# Nanobody designs against ribonuclease P protein component

The target is the ribonuclease P protein component from Thermodesulfobacteriota.

Target sequence: MNRQTLRPWERIRNSADFTRCFKAGKRKRLPGLTVVYAPNSRGYRRIGLSVGRRIGPAVKRNRVKRILREIFRRNKTIFPDGYDFVFVPREDFLEIKWEEHIRHLRDAFYSS

Starting nanobody, numbered sequentially along the chain: EVQLVESGGGLVQAGGSLRLSCVASGITDGFELAAWYRQPPGNERDWVATIVGERTYYADSVKGRFTVSRDNAKNTLYLQMNSLEPEDTATYYCWDIDRDIWGQGTLVTVSS

Backbone model:
Amino acid sequence: MNRQTLRPWERIRNSADFTRCFKAGKRKRLPGLTVVYAPNSRGYRRIGLSVGRRIGPAVKRNRVKRILREIFRRNKTIFPDGYDFVFVPREDFLEIKWEEHIRHLRDAFYSS
Amino acid sequence: EVQLVESGGGLVQAGGSLRLSCVASGITDGFELAAWYRQPPGNERDWVATIVGERTYYADSVKGRFTVSRDNAKNTLYLQMNSLEPEDTATYYCWDIDRDIWGQGTLVTVSS
């Protein structure tokens, strides 16, 4: 059984790691979503989430967080290993279908 | 059309304080993902601080002395600069990262 997991160490949790991403300054602006990213020293990819109150009440923010984690978990090959990715959704994130978010992310990050 | 205008720069003695403002026109929902950068004379633009949602991140050189904040009712991003040093002399720029818009900058000169 192939299993797509998101382990605790694949999540960016501390302030120093978020700081490294914002210092590096690289970003991709996509419909409904801005992704800030930087190399890490870990050899694998990690996800960080920055879902602010502009998104809406806590229930809506938690839904956005769940969707972003699921997109990352199920589509890891889109994202280069050795990078940290901080996802910053905008107010219109939920107005865009998951498949379209995935397509935009693939166009932005999948190198072939 | 969205424009960013920085203000509050000027000449200040070492140890002094200044508060910079960055006012955005043409938006209704304020700043979500934004940053301050600075360009010392004859040097490249350096990252100073980032605000995203309710969280802030700072360059090591300014941590503890500078505070980024915002008032989204006024569409304004702030940088409070305390304990200024001559090395803080630079043109300071605000950047709305989500919208990819830079201000024109405000000059801060710190004399010894």
């Amino acid at each position: 059984m192939n299993r797509q997991t998101l382990r605790p160490w694949e999540r960016i949790r501390n302030s120093a790691d978020f700081t490294r991403c914002f210092k590096a300054g690289k970003r991709k602006r996509l419909p409904g979503l801005t992704v800030v990213y930087a190399p890490n020293s870990r050899g694998y990819r990690r996800i960080g989430l920055s879902v602010g109150r502009r998104i809406g009440p806590a229930v809506k923010r938690n839904r956005v967080k769940r969707i972003l984690r699921e997109i990352f978990r199920r589509n890891k090959t889109i994202f280069p290993d050795g990078y940290d990715f901080v996802f910053v959704p905008r107010e219109d994130f939920l107005e865009i279908k998951w498949e379209e978010h995935i397509r935009h992310l693939r166009d932005a990050f999948y190198s072939s | 059309e969205v424009q960013l205008v920085e203000s509050g720069g000027g000449l200040v003695q070492a140890g002094g304080s200044l508060r910079l403002s960055c006012v955005a026109s043409g938006i209704t929902d304020g700043f979500e993902l934004a940053a301050w950068y600075r360009q010392p004379p004859g040097n490249e633009r350096d990252w100073v601080a980032t605000i995203v949602g309710e969280r802030t991140y700072y360059a090591d050189s300014v941590k503890g002395r500078f505070t980024v904040s915002r008032d989204n009712a006024k569409n304004t991003l702030y940088l409070q600069m305390n304990s200024l040093e001559p090395e803080d002399t630079a043109t300071y720029y605000c950047w709305d990262i989500d919208r990819d818009i830079w201000g024109q900058g405000t000059l801060v000169t710190v004399s010894s």

All structures and binding outcomes described here come from computation, not from measurement.

## 1. D98V

The change D98V, in the binder's CDR3, is predicted to bind much worse than the starting design, which serves as the reference. Asp98 hydrogen-bonds to the target's Thr34, makes a backbone hydrogen bond to Arg29, and forms salt bridges with Arg54 and Arg90, lying against the latter. With valine, the nanobody cannot be placed reliably. A branched hydrocarbon probably suits this polar site poorly because it offers no side-chain hydrogen bonds.

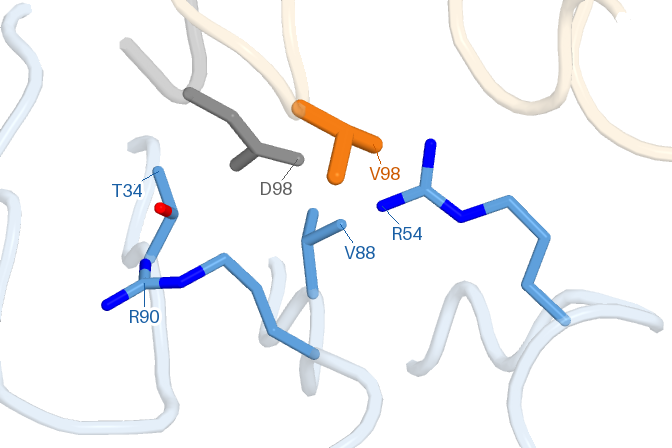
D98V near the target's Thr34, Arg54, Val88 and Arg90, with the old side chain in gray, the new one in orange and target residues in blue. These views use one predicted model apiece and draw its polar contacts as dashes; only those that persist from model to model count as bonds in the text.

## 2. Y57L

Y57L, in CDR2, is strongly disfavored by the calculation. The binder's Tyr57 rests against Phe18, Thr19 and Phe22 on a target helix, and the leucine design has no dependable binding geometry. Leucine keeps the hydrophobic character but lacks the reach and flat face of tyrosine, which may be needed to cover the phenylalanines.

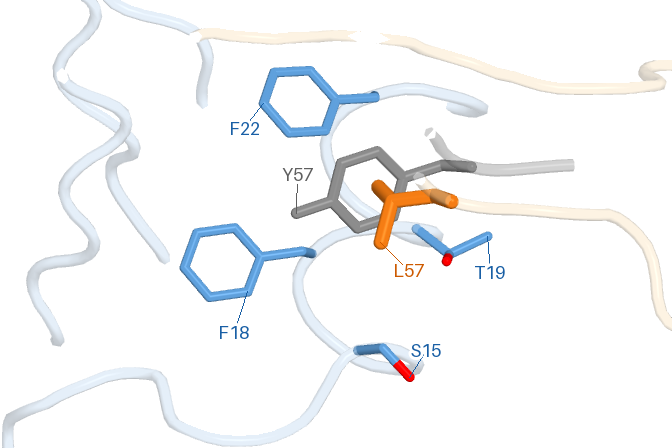
Y57L beside the target's Ser15, Phe18, Thr19 and Phe22.

## 3. L33T

In CDR1, L33T is expected to hurt considerably. The binder's Leu33 lies against Thr34 and Val88 on the target's strands, whereas the modelled complex with threonine is too uncertain to interpret. The shorter, more polar side chain probably leaves this nonpolar patch underfilled.

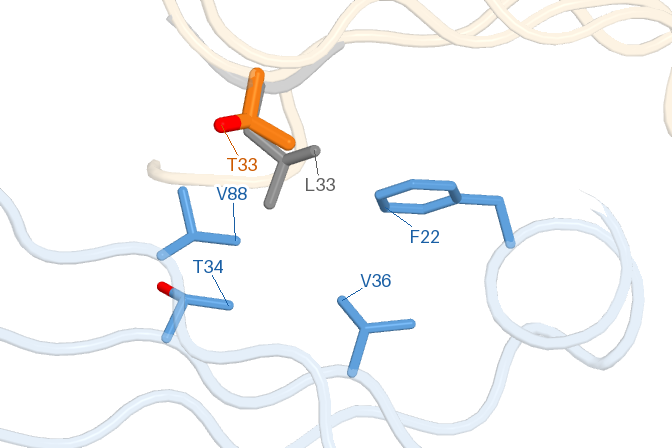
L33T laid onto the earlier design's pose, with the target's Phe22, Thr34, Val36 and Val88.

## 4. Y57S

The design carrying Y57S ranks far lower than the reference. Serine retains a hydroxyl but removes the ring that covers the target's Phe18, Thr19 and Phe22, and no trustworthy pose emerges. A hydroxyl so close to the backbone is unlikely to make up for the lost surface.

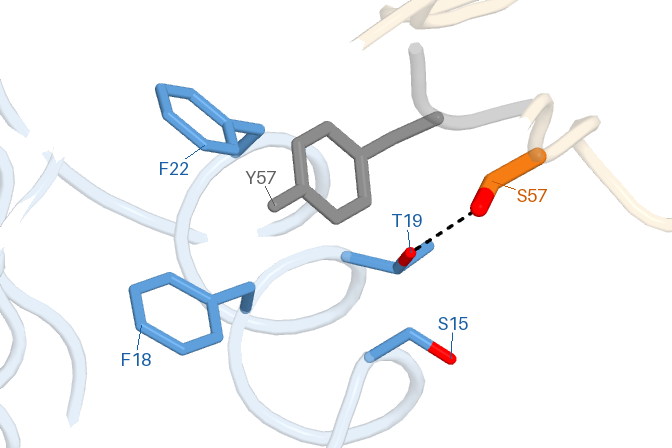
Y57S with the target's Ser15, Phe18, Thr19 and Phe22.

## 5. E54Q

E54Q, in CDR2, underperforms in silico. The binder's Glu54 lies along the target's Arg53 and hydrogen-bonds to its backbone; with glutamine, the placement of the nanobody becomes uncertain. Because the side chains are nearly the same size, charge is the likely difference. A carboxylate is a stronger hydrogen-bond acceptor than an amide and also complements the arginines nearby.

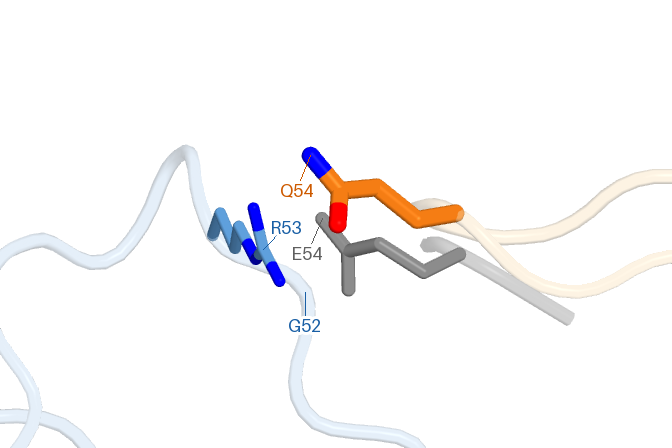
E54Q next to the target's Gly52 and Arg53.

## 6. D98E

The calculation disfavors D98E, though less heavily than valine at the same position. Glutamate preserves the charge that the binder's Asp98 presents to the target's Arg54 and Arg90, yet the design does not settle into a reliable pose. The extra methylene may make it harder to fit a polar group beside the target's Thr34.

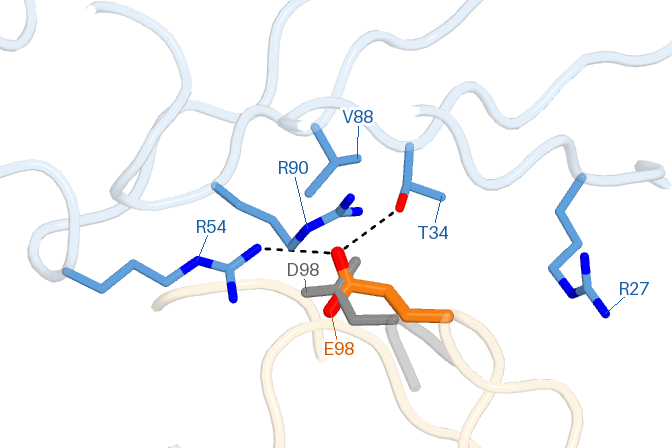
D98E among the target's Arg27, Thr34, Arg54, Val88 and Arg90.

## 7. G53K

With G53K in CDR2, the nanobody is predicted to bind far worse. The binder's Gly53 only grazes the target's Gly52, and the lysine design gives no clear arrangement of the complex. Glycine may allow a close approach or a loop conformation that a long side chain disturbs. Positive charge near the target's Arg53 and Arg54 could add to the penalty.

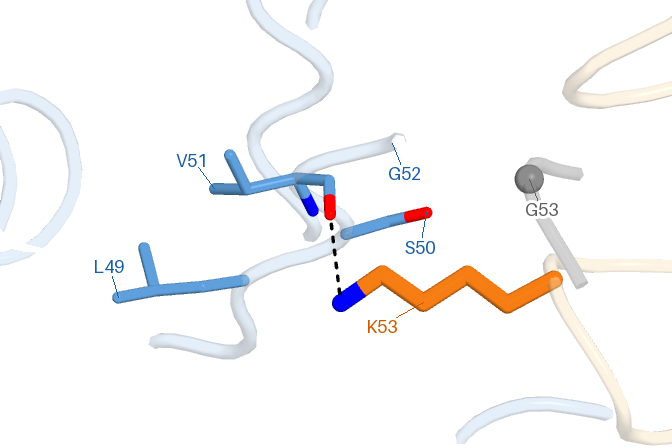
G53K alongside the target's Leu49, Ser50, Val51 and Gly52.

## 8. G30S

G30S, in CDR1, ranks higher and becomes the reference. The binder's Gly30 has only marginal contact with the target's Arg54, and the same is true of Ser30, so the contacts do not explain the gain. One possibility is that replacing a flexible glycine steadies the loop.

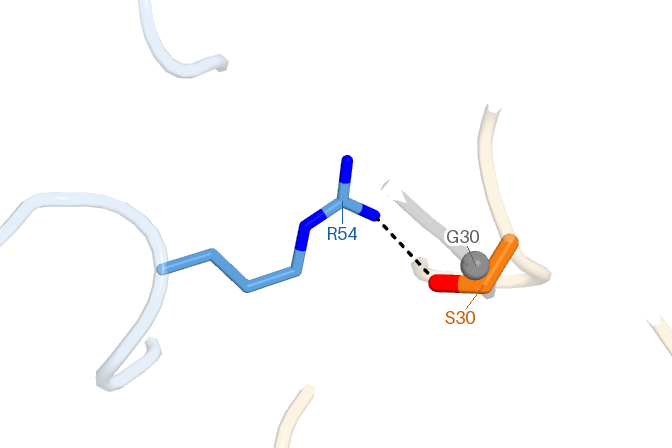
G30S near the target's Arg54.

## 9. V52L

Adding V52L to the Ser30 reference is expected to hurt substantially. In CDR2, the binder's Val52 sits against the target's Phe22 and Val88, bridging a helix and a strand. The leucine design cannot be positioned with confidence. Both residues are hydrophobic, which suggests a site sensitive to shape, where compact valine fits and a longer side chain may push the surfaces apart.

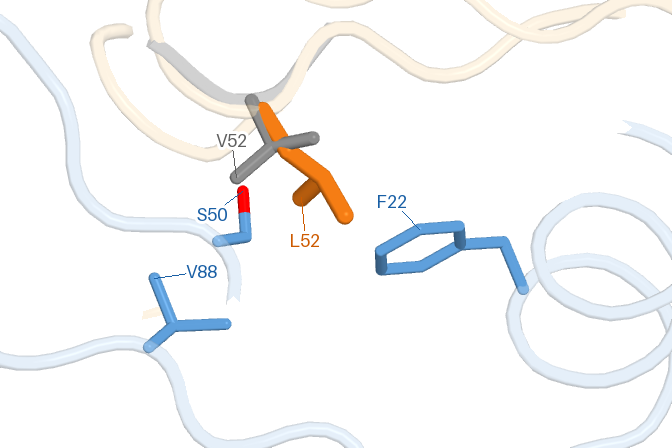
V52L laid onto the earlier design's pose, with the target's Phe22, Ser50 and Val88.

## 10. D98E

D98E, now combined with Ser30, ranks lower than the reference. In this background, the binder's Asp98 has its backbone hydrogen bond to the target's Arg29, its hydrogen bond to Thr34 and its salt bridge with Arg90. Glu98 keeps all of these, reaches Arg54 for a further salt bridge, and presses against Thr34 and Arg90.

Meanwhile, the binder's Leu33 loses contact with the target's Thr34. The longer side chain may crowd its neighbor out, and the added charge pairing evidently does not compensate.

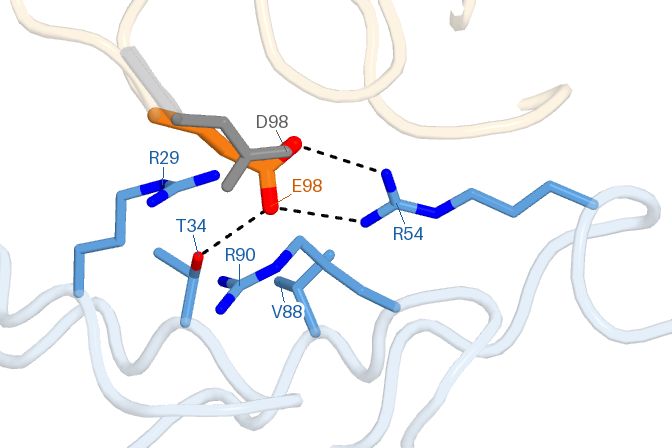
D98E with the target's Arg29, Thr34, Arg54, Val88 and Arg90.

## 11. I97L

The CDR3 change I97L is predicted to bind worse. Like Ile97, the binder's Leu97 lies against the target's Arg27 and makes a backbone hydrogen bond to it. Elsewhere, the binder's Ser30 gains a hydrogen bond to the target's Glu91. These contacts leave the decline unexplained, although the different branching could subtly affect the shape of the loop.

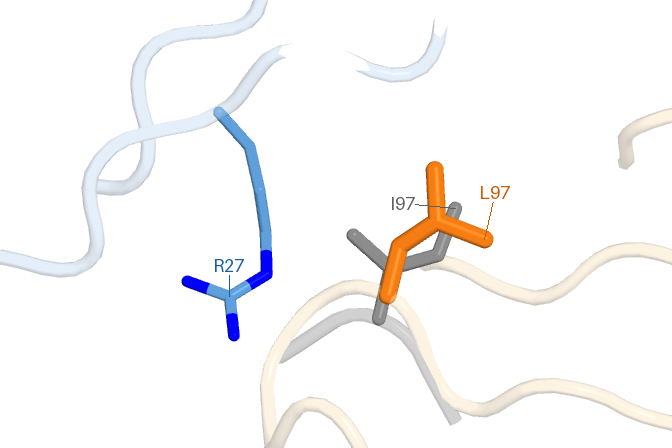
I97L beside the target's Arg27.

## 12. G53L

G53L underperforms the reference in silico. Where the binder's Gly53 scarcely meets the target's Gly52, leucine makes contact with Ser50, Val51, Gly52 and Val88. The binder's Tyr37 also gains a hydrogen bond to the backbone of the target's Lys23.

CDR3 shifts as well. Ile97 no longer rests against the target's Arg27, and Asp98 trades its backbone hydrogen bond to the target's Arg29 for side-chain contact and a salt bridge. Taken with the lysine result, this suggests that bulk at position 53 disturbs the overall fit, even when it adds local contacts.

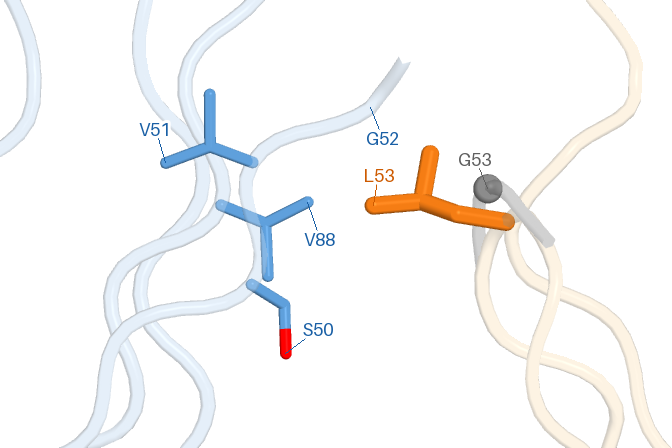
G53L against the target's Ser50, Val51, Gly52 and Val88.

## 13. Y57N

Y57N ranks far below the reference. The binder's Tyr57 contacts with the target's Phe18, Thr19 and Phe22 give way to a poorly defined complex. Asparagine has a planar end group, but it is probably too small and polar to stand in for an aromatic ring here.

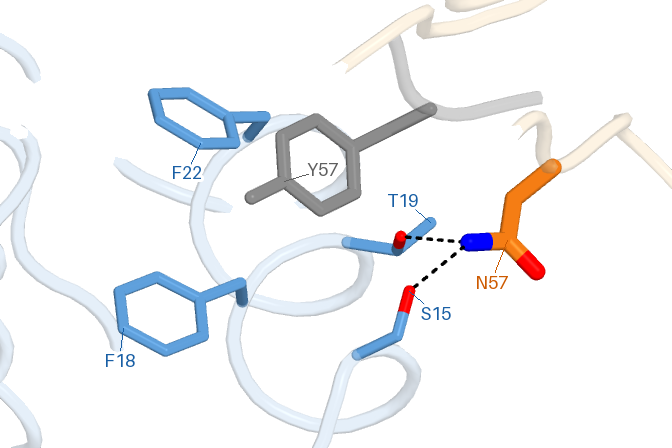
Y57N near the target's Ser15, Phe18, Thr19 and Phe22.

## 14. D100K

The calculation strongly disfavors D100K, in CDR3. The binder's Asp100 lies against the target's Arg27 and forms a salt bridge with it, while the lysine design yields no credible pose. Reversing the charge likely turns attraction into repulsion beside a strand that carries both Arg27 and Arg29.

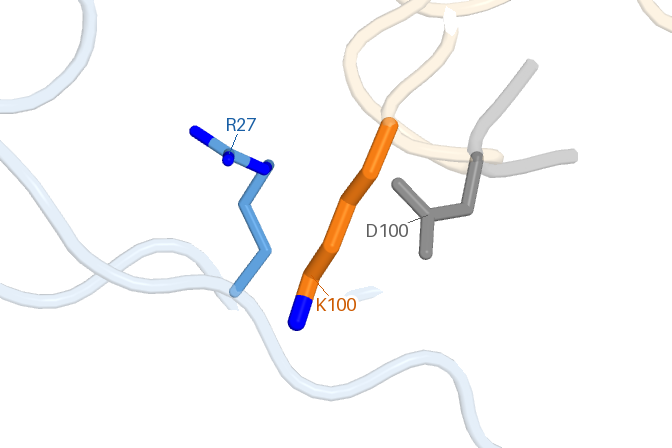
D100K next to the target's Arg27.

## 15. S30I

S30I ranks about level with the reference, so serine stays. The binder's Ser30 just brushes the target's Arg54, and Ile30 has no persistent target contact. In CDR3, Asp98 gains contact against the target's Arg90, while Ile97 loses its backbone hydrogen bond to the target's Arg27. Similar results for such different side chains fit the idea that the earlier gain comes from replacing glycine, without any specific interaction.

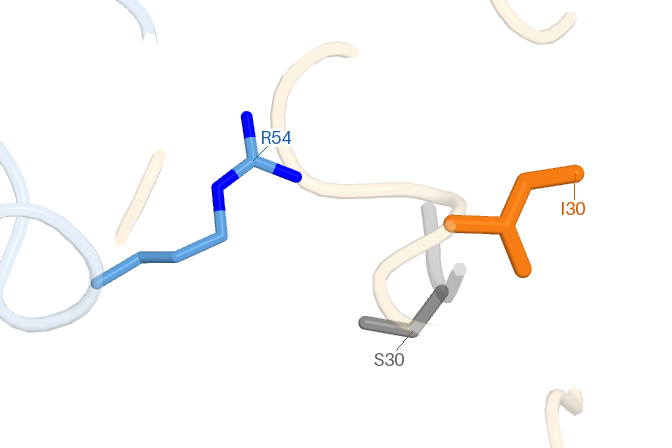
S30I with the target's Arg54.

## 16. Y57H

The design with Y57H is predicted to bind much worse. Histidine puts a ring where the binder's Tyr57 meets the target's Phe18, Thr19 and Phe22, but the resulting pose is unreliable. Aromatic character alone appears insufficient, perhaps because imidazole is smaller and more polar than the tyrosine ring.

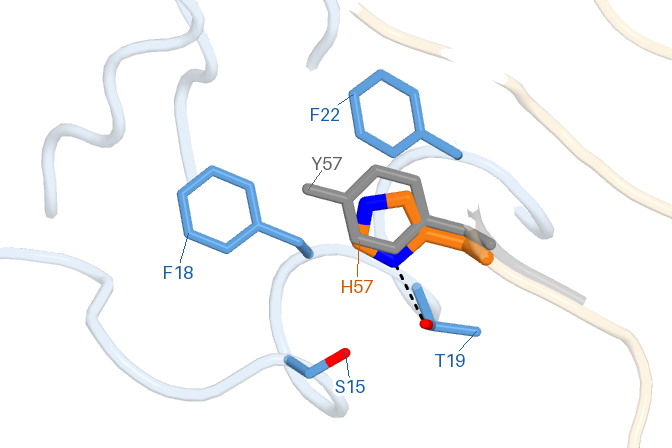
Y57H alongside the target's Ser15, Phe18, Thr19 and Phe22.

## 17. I97E

I97E outperforms the reference in silico by a wide margin and replaces it, carrying Ser30 along. The binder's Ile97 lies against the target's Arg27 and makes a backbone hydrogen bond to it. Glu97 instead forms a salt bridge with Arg27 and directs its backbone hydrogen bond to Arg29.

Neighboring binder residues rearrange. Asp100 gives up lying against the target's Arg27 and now rests on Arg29, forming a salt bridge there. Asp98 loses its backbone hydrogen bond to Arg29 but gains contact against Arg90, and the binder's Glu32 loses its salt bridge with the target's Arg54. The likely benefit is that each arginine on this strand now has its own acidic partner, which neither isoleucine nor leucine at position 97 can supply.

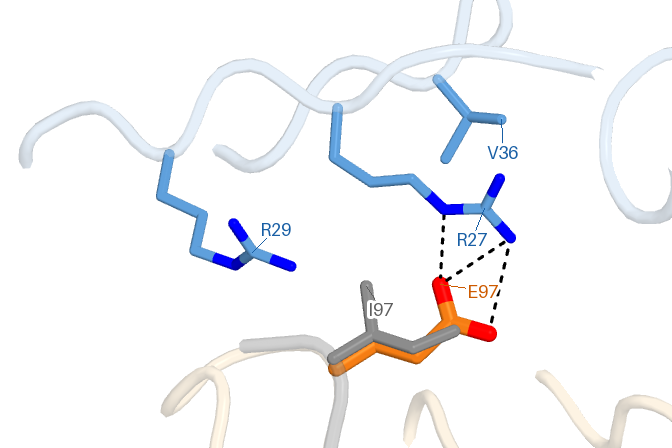
I97E with the target's Arg27, Arg29 and Val36.

## 18. D98N

On top of Ser30 and Glu97, D98N is expected to help and becomes the reference. The binder's Asn98 keeps the hydrogen bond to the target's Thr34 and the contact against Arg90, giving up the salt bridge with Arg90. The binder's Glu32 regains its salt bridge with the target's Arg54, and framework residue Asn72 adds a hydrogen bond to that arginine. In exchange, the binder's Trp47 loses contact with the target's Phe22, and the binder's Glu54 loses a salt bridge with the target's Arg53.

Together with the valine and glutamate results, this suggests that position 98 depends more on a short, hydrogen-bonding side chain than on charge. A neutral amide may also ease repulsion between the binder's Glu97 and Asp100 and the residue between them. Asparagine is tested only alongside Glu97, so its advantage may depend on that neighbor.

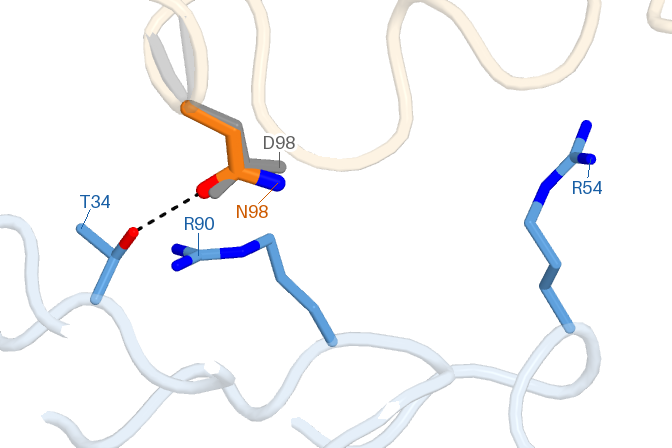
D98N among the target's Thr34, Arg54 and Arg90.

## 19. Y57S

In the background of Ser30, Glu97 and Asn98, Y57S is heavily disfavored by the calculation, and the reference stands. Removing the binder's tyrosine ring from the target's Phe18, Thr19 and Phe22 again leaves the nanobody without a well-defined position. The reworked CDR3 apparently cannot offset the loss at this helix.

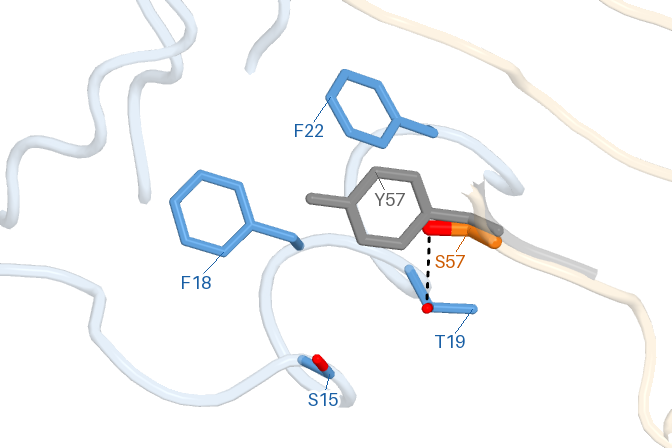
Y57S beside the target's Ser15, Phe18, Thr19 and Phe22.

## The final design and what the target favors

The best design overall is design 18, which carries G30S, I97E and D98N. It is predicted to bind far better than the starting nanobody, and its interface is modelled with confidence.

Final sequence: EVQLVESGGGLVQAGGSLRLSCVASGITDSFELAAWYRQPPGNERDWVATIVGERTYYADSVKGRFTVSRDNAKNTLYLQMNSLEPEDTATYYCWDENRDIWGQGTLVTVSS

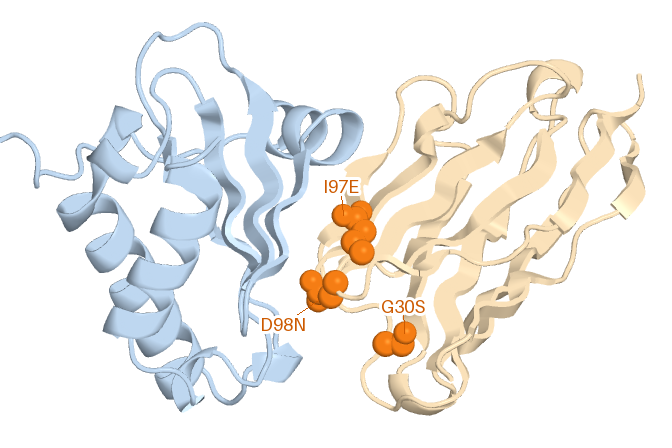
The whole final complex, with the target in pale blue, the binder in pale orange and the side chains that differ from the start as orange spheres.

The predictions favor closely fitted hydrophobic side chains over the target's Phe18, Thr19, Phe22 and Val88. On the binder, that means tyrosine at 57, compact valine at 52 and leucine at 33, with glycine at 53 apparently leaving room for the surfaces to meet. The binder's Trp47 and Thr50 also contact the helix, and Trp95 lies against the target's Arg27, but these positions are untested.

Around the target's arginines, the calculation favors well-placed acids: the binder's Glu97 for Arg27, Asp100 for Arg29 and Glu54 for Arg53. The binder's Glu32, also untested, pairs with the target's Arg54. With Glu97 present, position 98 does best with a short, neutral amide that hydrogen-bonds to the target's Thr34. Position 30 is more permissive, with serine and isoleucine ranking alike.

The changes to avoid, according to these predictions, are smaller substitutes for the binder's Tyr57 or Leu33, added bulk at 52 or 53, a neutral amide at 54, valine or glutamate at 98, leucine at 97, and positive charge at 100. Extra contacts are favored only when the rest of the interface appears able to accommodate them.